# Designing a nanobody against D-aminoacyl-tRNA deacylase 2

Our target is D-aminoacyl-tRNA deacylase 2: MRAFMADPNSSPLARVVLQQCLHAQLQVKPAEPDCEARWVEIQRGLIIYVCFFKGASEDIIPKMVNTILNVKLSECEDGKYVSILDLPGSILVIPQATLGGKLKGRRMQYHTNIEKEIGLELYSQFVIQCEKQLAANVKCAEAGVVLKHGTYGNRQVLRVDTNGPYTHQIEF

Our starting nanobody, numbered sequentially rather than by an antibody scheme, is: QLQLVESGGGLVQAGGSLRLSCTASGSTDRMGWFRQGPGKEREFVAYIFVDSGSTYYADSVKGRFTISRDNAKNTLYLQMNSLKSEDTAVYYCAARGVDSSKGNVWGKGTRVTVSS

Computed backbone of the complex, before any changes:
């Protein structure tokens, strides 16, 4: 049985960056001669950039989802911080393989990133489990917040408005 | 535009069973049940994602309640077995339309009373 204690000397299985936003738009399909670009959009909420590393499996997904959705990063009017579930906000999940980059000389190297096909499956599971938690939360359901997500393995234009970029990294 | 109509509520003895239904007037990508007991806040019961068939249950109902959907009839069901007095509540159907950027659409609710 694998212990769930974090070992600061072990290689991570996933890296996420969390960013607060007032509004965000992500182009999930670029414009083509006979078709307009397709965008997804959220208002106030949380942008989750996610990268999986070699060795990751489905067993880390519940821990990632529970940790990210319950971390106290949303500021209330009284200055206290609560989770995105307690102060309902929308979620934009973006696959971001470049989070796995390590600088060697003048080049970014991505040796530890998970294989693309496996990464897509883990990304899909992460999105699904986030959607389930958001849909099941009564405050979020009543507030009308949504989850939107980017597509895996392609360039996507991102537009973000923030009241301060408030950016945090978590490894799993 | 999307409308939800629940039915099947009623009075039932503890230990008994009841099946709730919810018919949607349009296409949905997710449907579920919430409930509100006397003097309590509304709480999650169960959800089903239409395309995948994946389900999710509140801990308090796992093993006793089963959510299912008849795609041809656009109807959501909640089979409730081994009912307890704490299951007494108004049960609300909730759904999200396939094109909606907004949150849930709610039904008017159907009352379930579990007597001891």

Every structure and binding outcome here is a computed prediction, and none has been measured.

## Round 1

If we change the binder from T to V at position 28 and S to D at position 52, it is predicted to bind less strongly. We swap a hydroxyl for a methyl and add a negative charge, but neither design has a reliable placement on the target, so contacts cannot explain the loss. The starting design remains our running best.

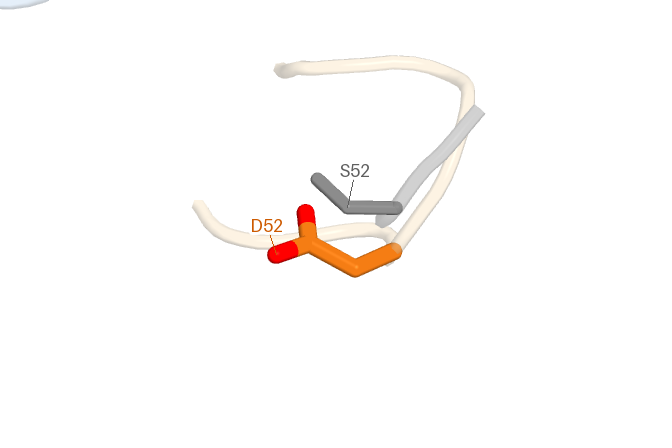
Here is S to D at position 52, old side chain gray and new orange, with no target residue (blue in other close-ups) near enough to draw. The close-ups each come from a single predicted structure, whose polar contacts are dashed; some don't hold up in repeat predictions, and the text doesn't count them.

## Round 2

With S to Y at position 54 and N to I at position 104, the predicted interface is likely worse than that of the running best. Both changes add hydrophobic surface, yet where the binder sits stays uncertain. We keep neither.

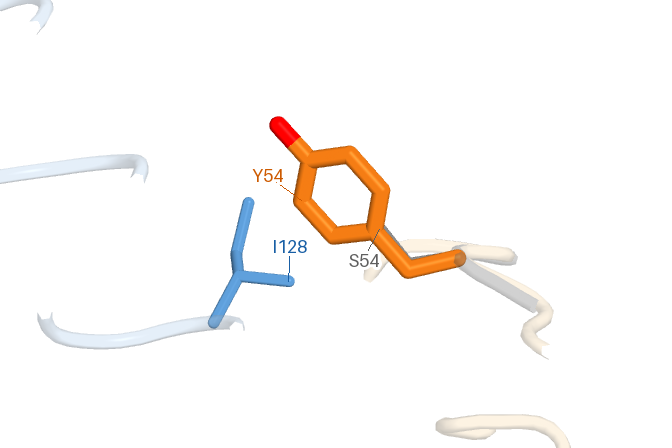
We see S to Y at position 54 with target I128, the old binder laid onto the new pose.

## Round 3

The variant with R to F at position 30 and K to S at position 102, set against the running best, is predicted to be a roughly equivalent binder. We do get contacts to look at: binder F30 rests against target A135, in a helix, and binder S102 grazes target G144 and V146. They bring no clear advantage, so we stay with the starting design.

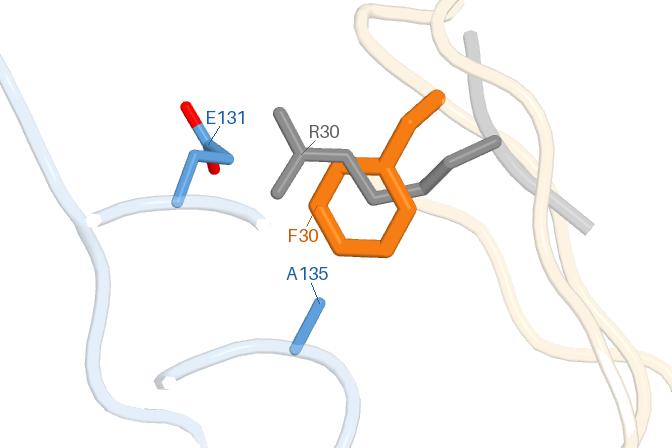
This is R to F at position 30, with target E131 and A135.

## Round 4

With F to L at position 49 and S to Q at position 54, binding is expected to be weaker than in the running best. The binder gives up an aromatic ring and lengthens a polar side chain. With no dependable pose before or after, we cannot say which matters, and we drop both.

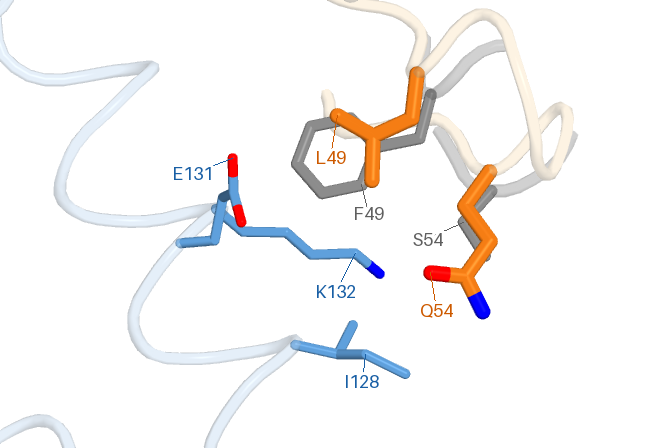
F to L at position 49 and S to Q at position 54 appear with target I128, E131 and K132.

## Round 5

Looking at S to D at position 52 alone, the predicted verdict is unfavorable. So the aspartate is a liability in the starting design even without its partner from round 1. The binder's placement is still too uncertain to tell us why, and the serine stays.

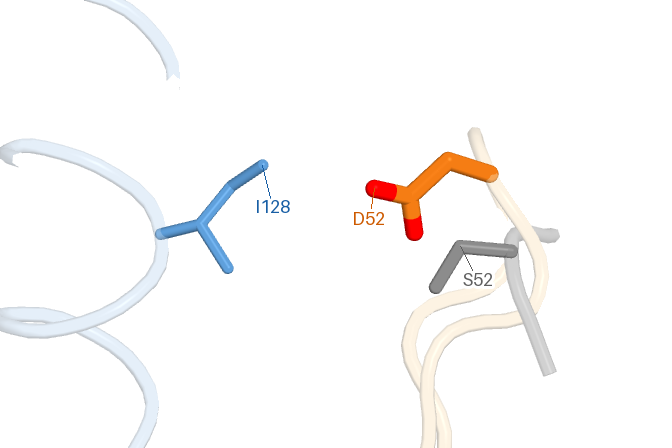
Here is S to D at position 52, with target I128.

## Round 6

If we change T to F at position 55, we expect weaker binding. A large ring generally needs a surface to bury itself against, but we have no trustworthy pose in which to check that. We keep the threonine.

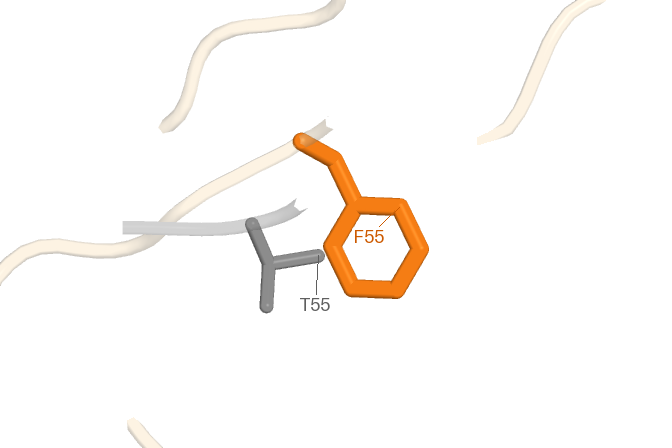
This is T to F at position 55, with no target residue close enough to draw.

## Round 7

For D to E at position 29 and R to Y at position 30, the modelled interface is likely better than that of the running best. The previously unplaced binder now lays Y30 against target E131 and A135. Binder E29 also comes near target E131, an awkward pairing of negative charges.

The ring covering the helix looks like the more plausible benefit, though the changes come together, and a ring at this position brings no clear gain in round 3. We carry both changes forward.

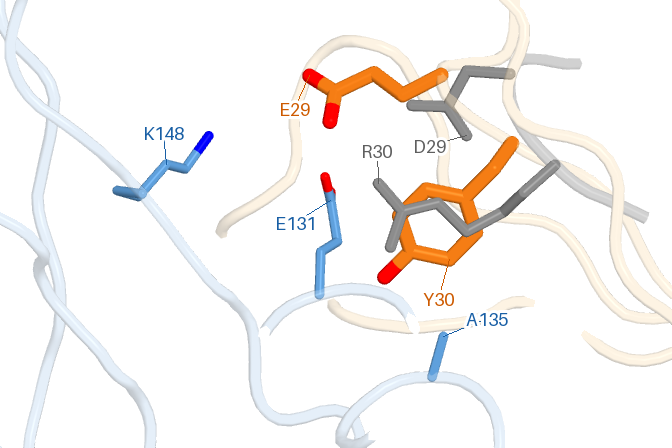
R to Y at position 30 and D to E at position 29 appear with target E131, A135 and K148.

## Round 8

The variant with T to W at position 55 and G to Y at position 103 is predicted to be a far weaker binder than the running best. Beforehand, binder T55 brushes target K132, and binder G103 brushes target G144, in a loop. Afterward, the binder has no reliable placement. Perhaps one or both spots lack room for a ring. We discard the pair.

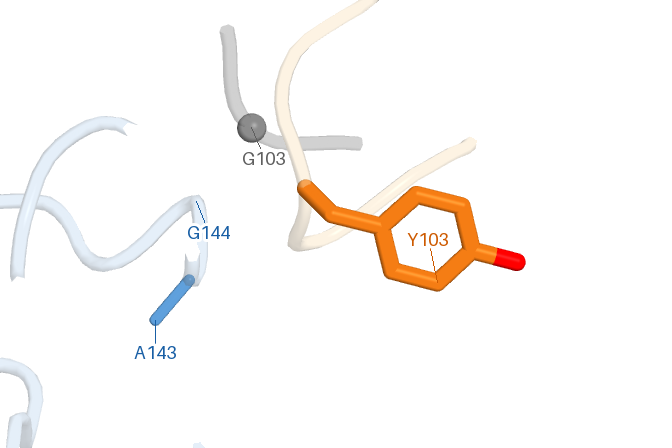
We see G to Y at position 103, with target A143 and G144.

## Round 9

With G to D at position 103, computed binding is far weaker than in the running best. The glycine's light contact with target G144 gives way to an uncertain pose, and this time one change is responsible. Glycine may allow a close approach or a backbone turn that larger residues cannot, which would also fit round 8. It stays.

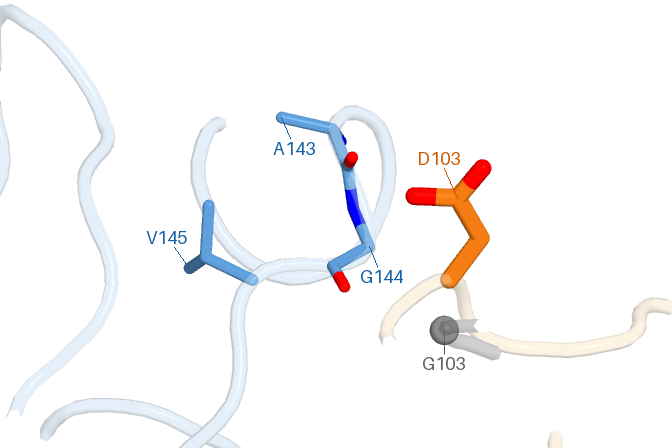
G to D at position 103 is laid onto the earlier pose, with target A143, G144 and V145.

## Round 10

Looking at T to V at position 28 with R to Y at position 96, the prediction is unfavorable. Binder T28 has no consistent target contact, but binder R96 hydrogen-bonds to the backbone of target V145 and lies against V146. The variant cannot be placed reliably. Losing arginine's reach and hydrogen-bond donors is a reasonable explanation, though the valine may contribute. We keep neither.

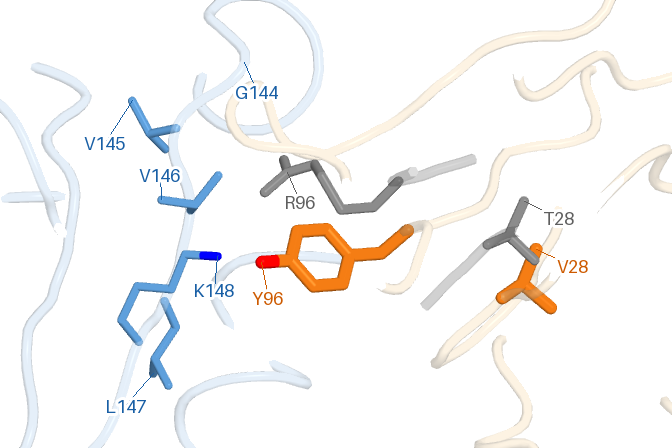
R to Y at position 96 and T to V at position 28 appear with target G144 through K148.

## Round 11

If we change S to D at position 52 and S to D at position 101, the binder is predicted to bind more strongly. Neither serine holds a steady contact. Now binder D101 forms a salt bridge with K148 on a target strand, while binder D52 just reaches target K132. Binder S100 also gains a backbone hydrogen bond to target K148, and binder R96 stops packing against target V146.

Acids facing lysines make chemical sense. Remember that D52 alone hurts the starting design, so either D101 carries this gain or the new context changes what D52 does. Both go forward.

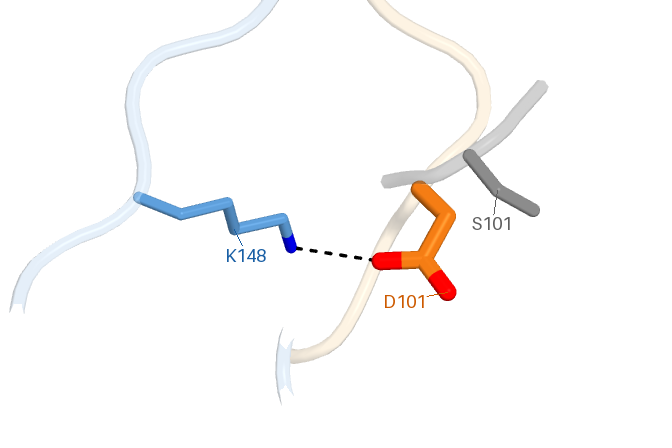
Here is S to D at position 101, with target K148.

## Round 12

For Y to L at position 30, the predicted interface is likely far worse than that of the running best. Binder Y30 sits against target A135, and with leucine we lose a dependable pose altogether. A hydrophobic side chain is apparently not enough, and the broad, flat ring may be what suits this helix. We keep the tyrosine.

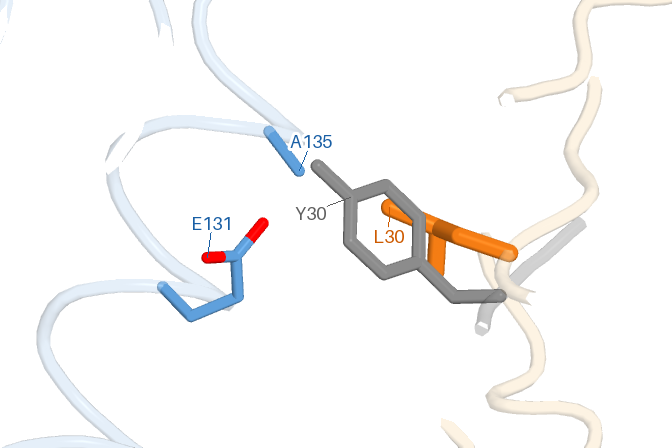
This is Y to L at position 30, with target E131 and A135.

## Round 13

The variant with Y to K at position 56, set against the running best, is predicted to be a far stronger binder. Both side chains pack against target A136, which lysine can do with its carbon chain. The new contact is elsewhere, as binder F49 settles onto target A135. A slimmer, flexible residue may let that ring seat better. K56 joins the running best.

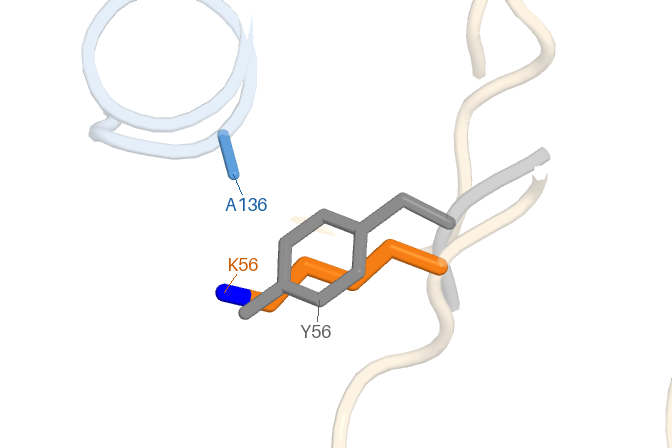
We see Y to K at position 56, with target A136.

## Round 14

With K to W at position 56, modelled binding is far weaker than in the running best. The tryptophan only skims target A136, and the losses spread. Binder F49 no longer packs against target A135, nor binder R42 against target E142, and binder D52 loses the salt bridge it has by now made with target K132. Bulk here may prop the surfaces apart, which fits tyrosine's poorer showing too. We keep the lysine.

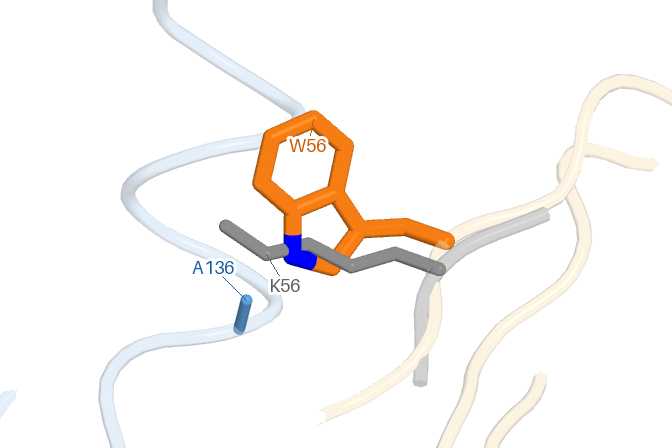
Here is K to W at position 56, with target A136.

## Round 15

Looking at S to Q at position 54 with K to S at position 102, the computed verdict is unfavorable. Binder Q54 preserves the serine's hydrogen bond to target K132 and adds packing there. Binder S102 grazes target G144 and V146, whereas K102 has no steady contact. Meanwhile, binder R42 loses its packing against target E142. That loss may outweigh the additions, but we cannot assign it to either change. We drop both.

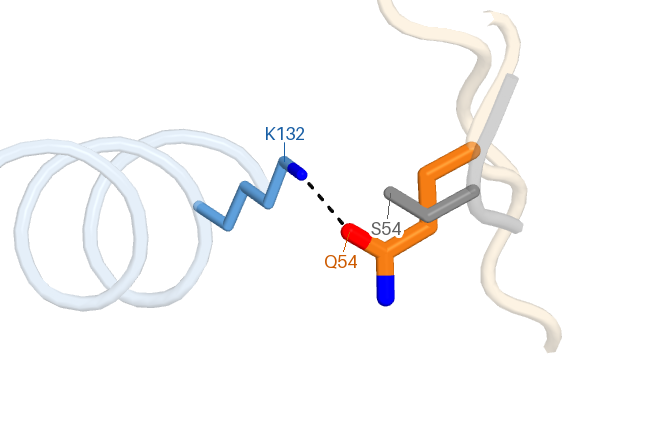
This is S to Q at position 54, with target K132.

## Round 16

If we change Y to R at position 30 and K to Y at position 56, we expect far weaker binding. Restoring these starting residues replaces the packing against target A135 and A136 with an uncertain pose. Round 13 already favors lysine over tyrosine, so we cannot blame the arginine alone. The running best stands.

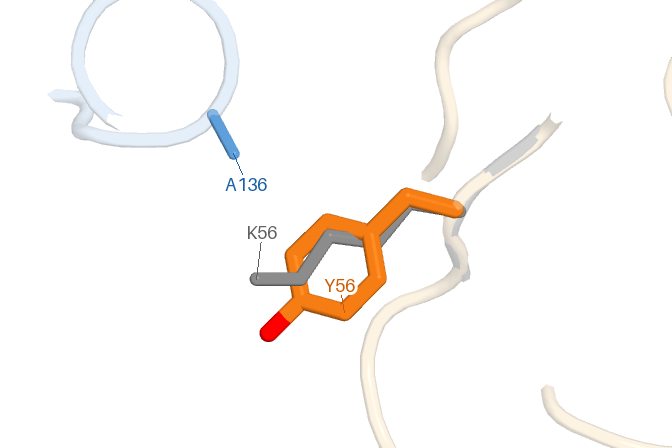
K to Y at position 56 is laid onto the earlier pose, with target A136.

## Round 17

For Y to R at position 30 and N to D at position 104, the predicted interface is likely far worse than that of the running best. Binder Y30 lies on target A135 and binder N104 lightly touches target A141, while the variant has no reliable placement. Losing the ring fits round 12, although the new negative charge may also cost something. We keep neither change.

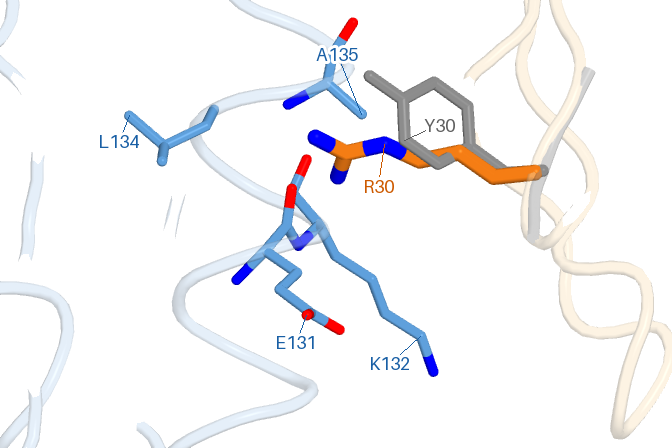
Y to R at position 30 is laid onto the earlier pose, with target E131, K132, L134 and A135.

## What this target wants

Our overall best is the design from round 13: QLQLVESGGGLVQAGGSLRLSCTASGSTEYMGWFRQGPGKEREFVAYIFVDDGSTKYADSVKGRFTISRDNAKNTLYLQMNSLKSEDTAVYYCAARGVDSDKGNVWGKGTRVTVSS

It carries D to E at position 29, R to Y at position 30, S to D at position 52, Y to K at position 56 and S to D at position 101. Its interface is confidently modelled, and it is predicted to bind far better than the start.

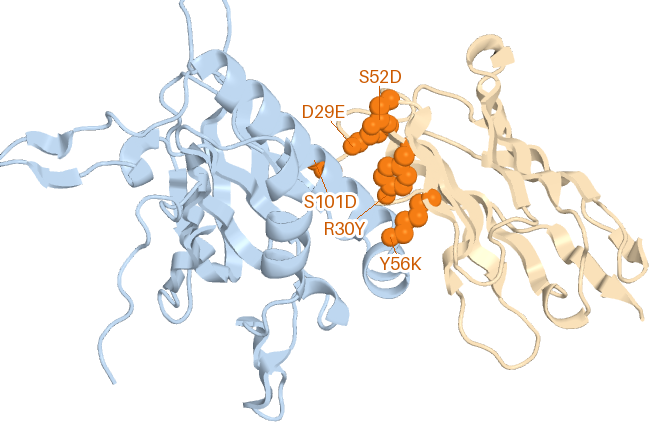
The whole final complex shows the target in pale blue and the binder in pale orange, with side chains that differ from the start as orange spheres.

The predictions favor aromatic cover over the target's helical surface. Binder Y30, F44, Y47 and F49 gather around target A135 and A136, while binder F34 and W106 cover the patch around target A141. At binder position 56, slender lysine is preferred.

Around that packing, they favor complementary charges: binder D52 with target K132, binder D101 with target K148, and binder R42 with target E142. Binder S54 and S100 add hydrogen bonds to those lysines. Several of these roles rest on modelled contacts alone, and binder E29, beside a like charge, has no demonstrated benefit of its own.

Finally, the predictions steer us away from trading the binder's Y30 for leucine or, probably, arginine, from putting a large ring at position 56, and from replacing the glycine at position 103.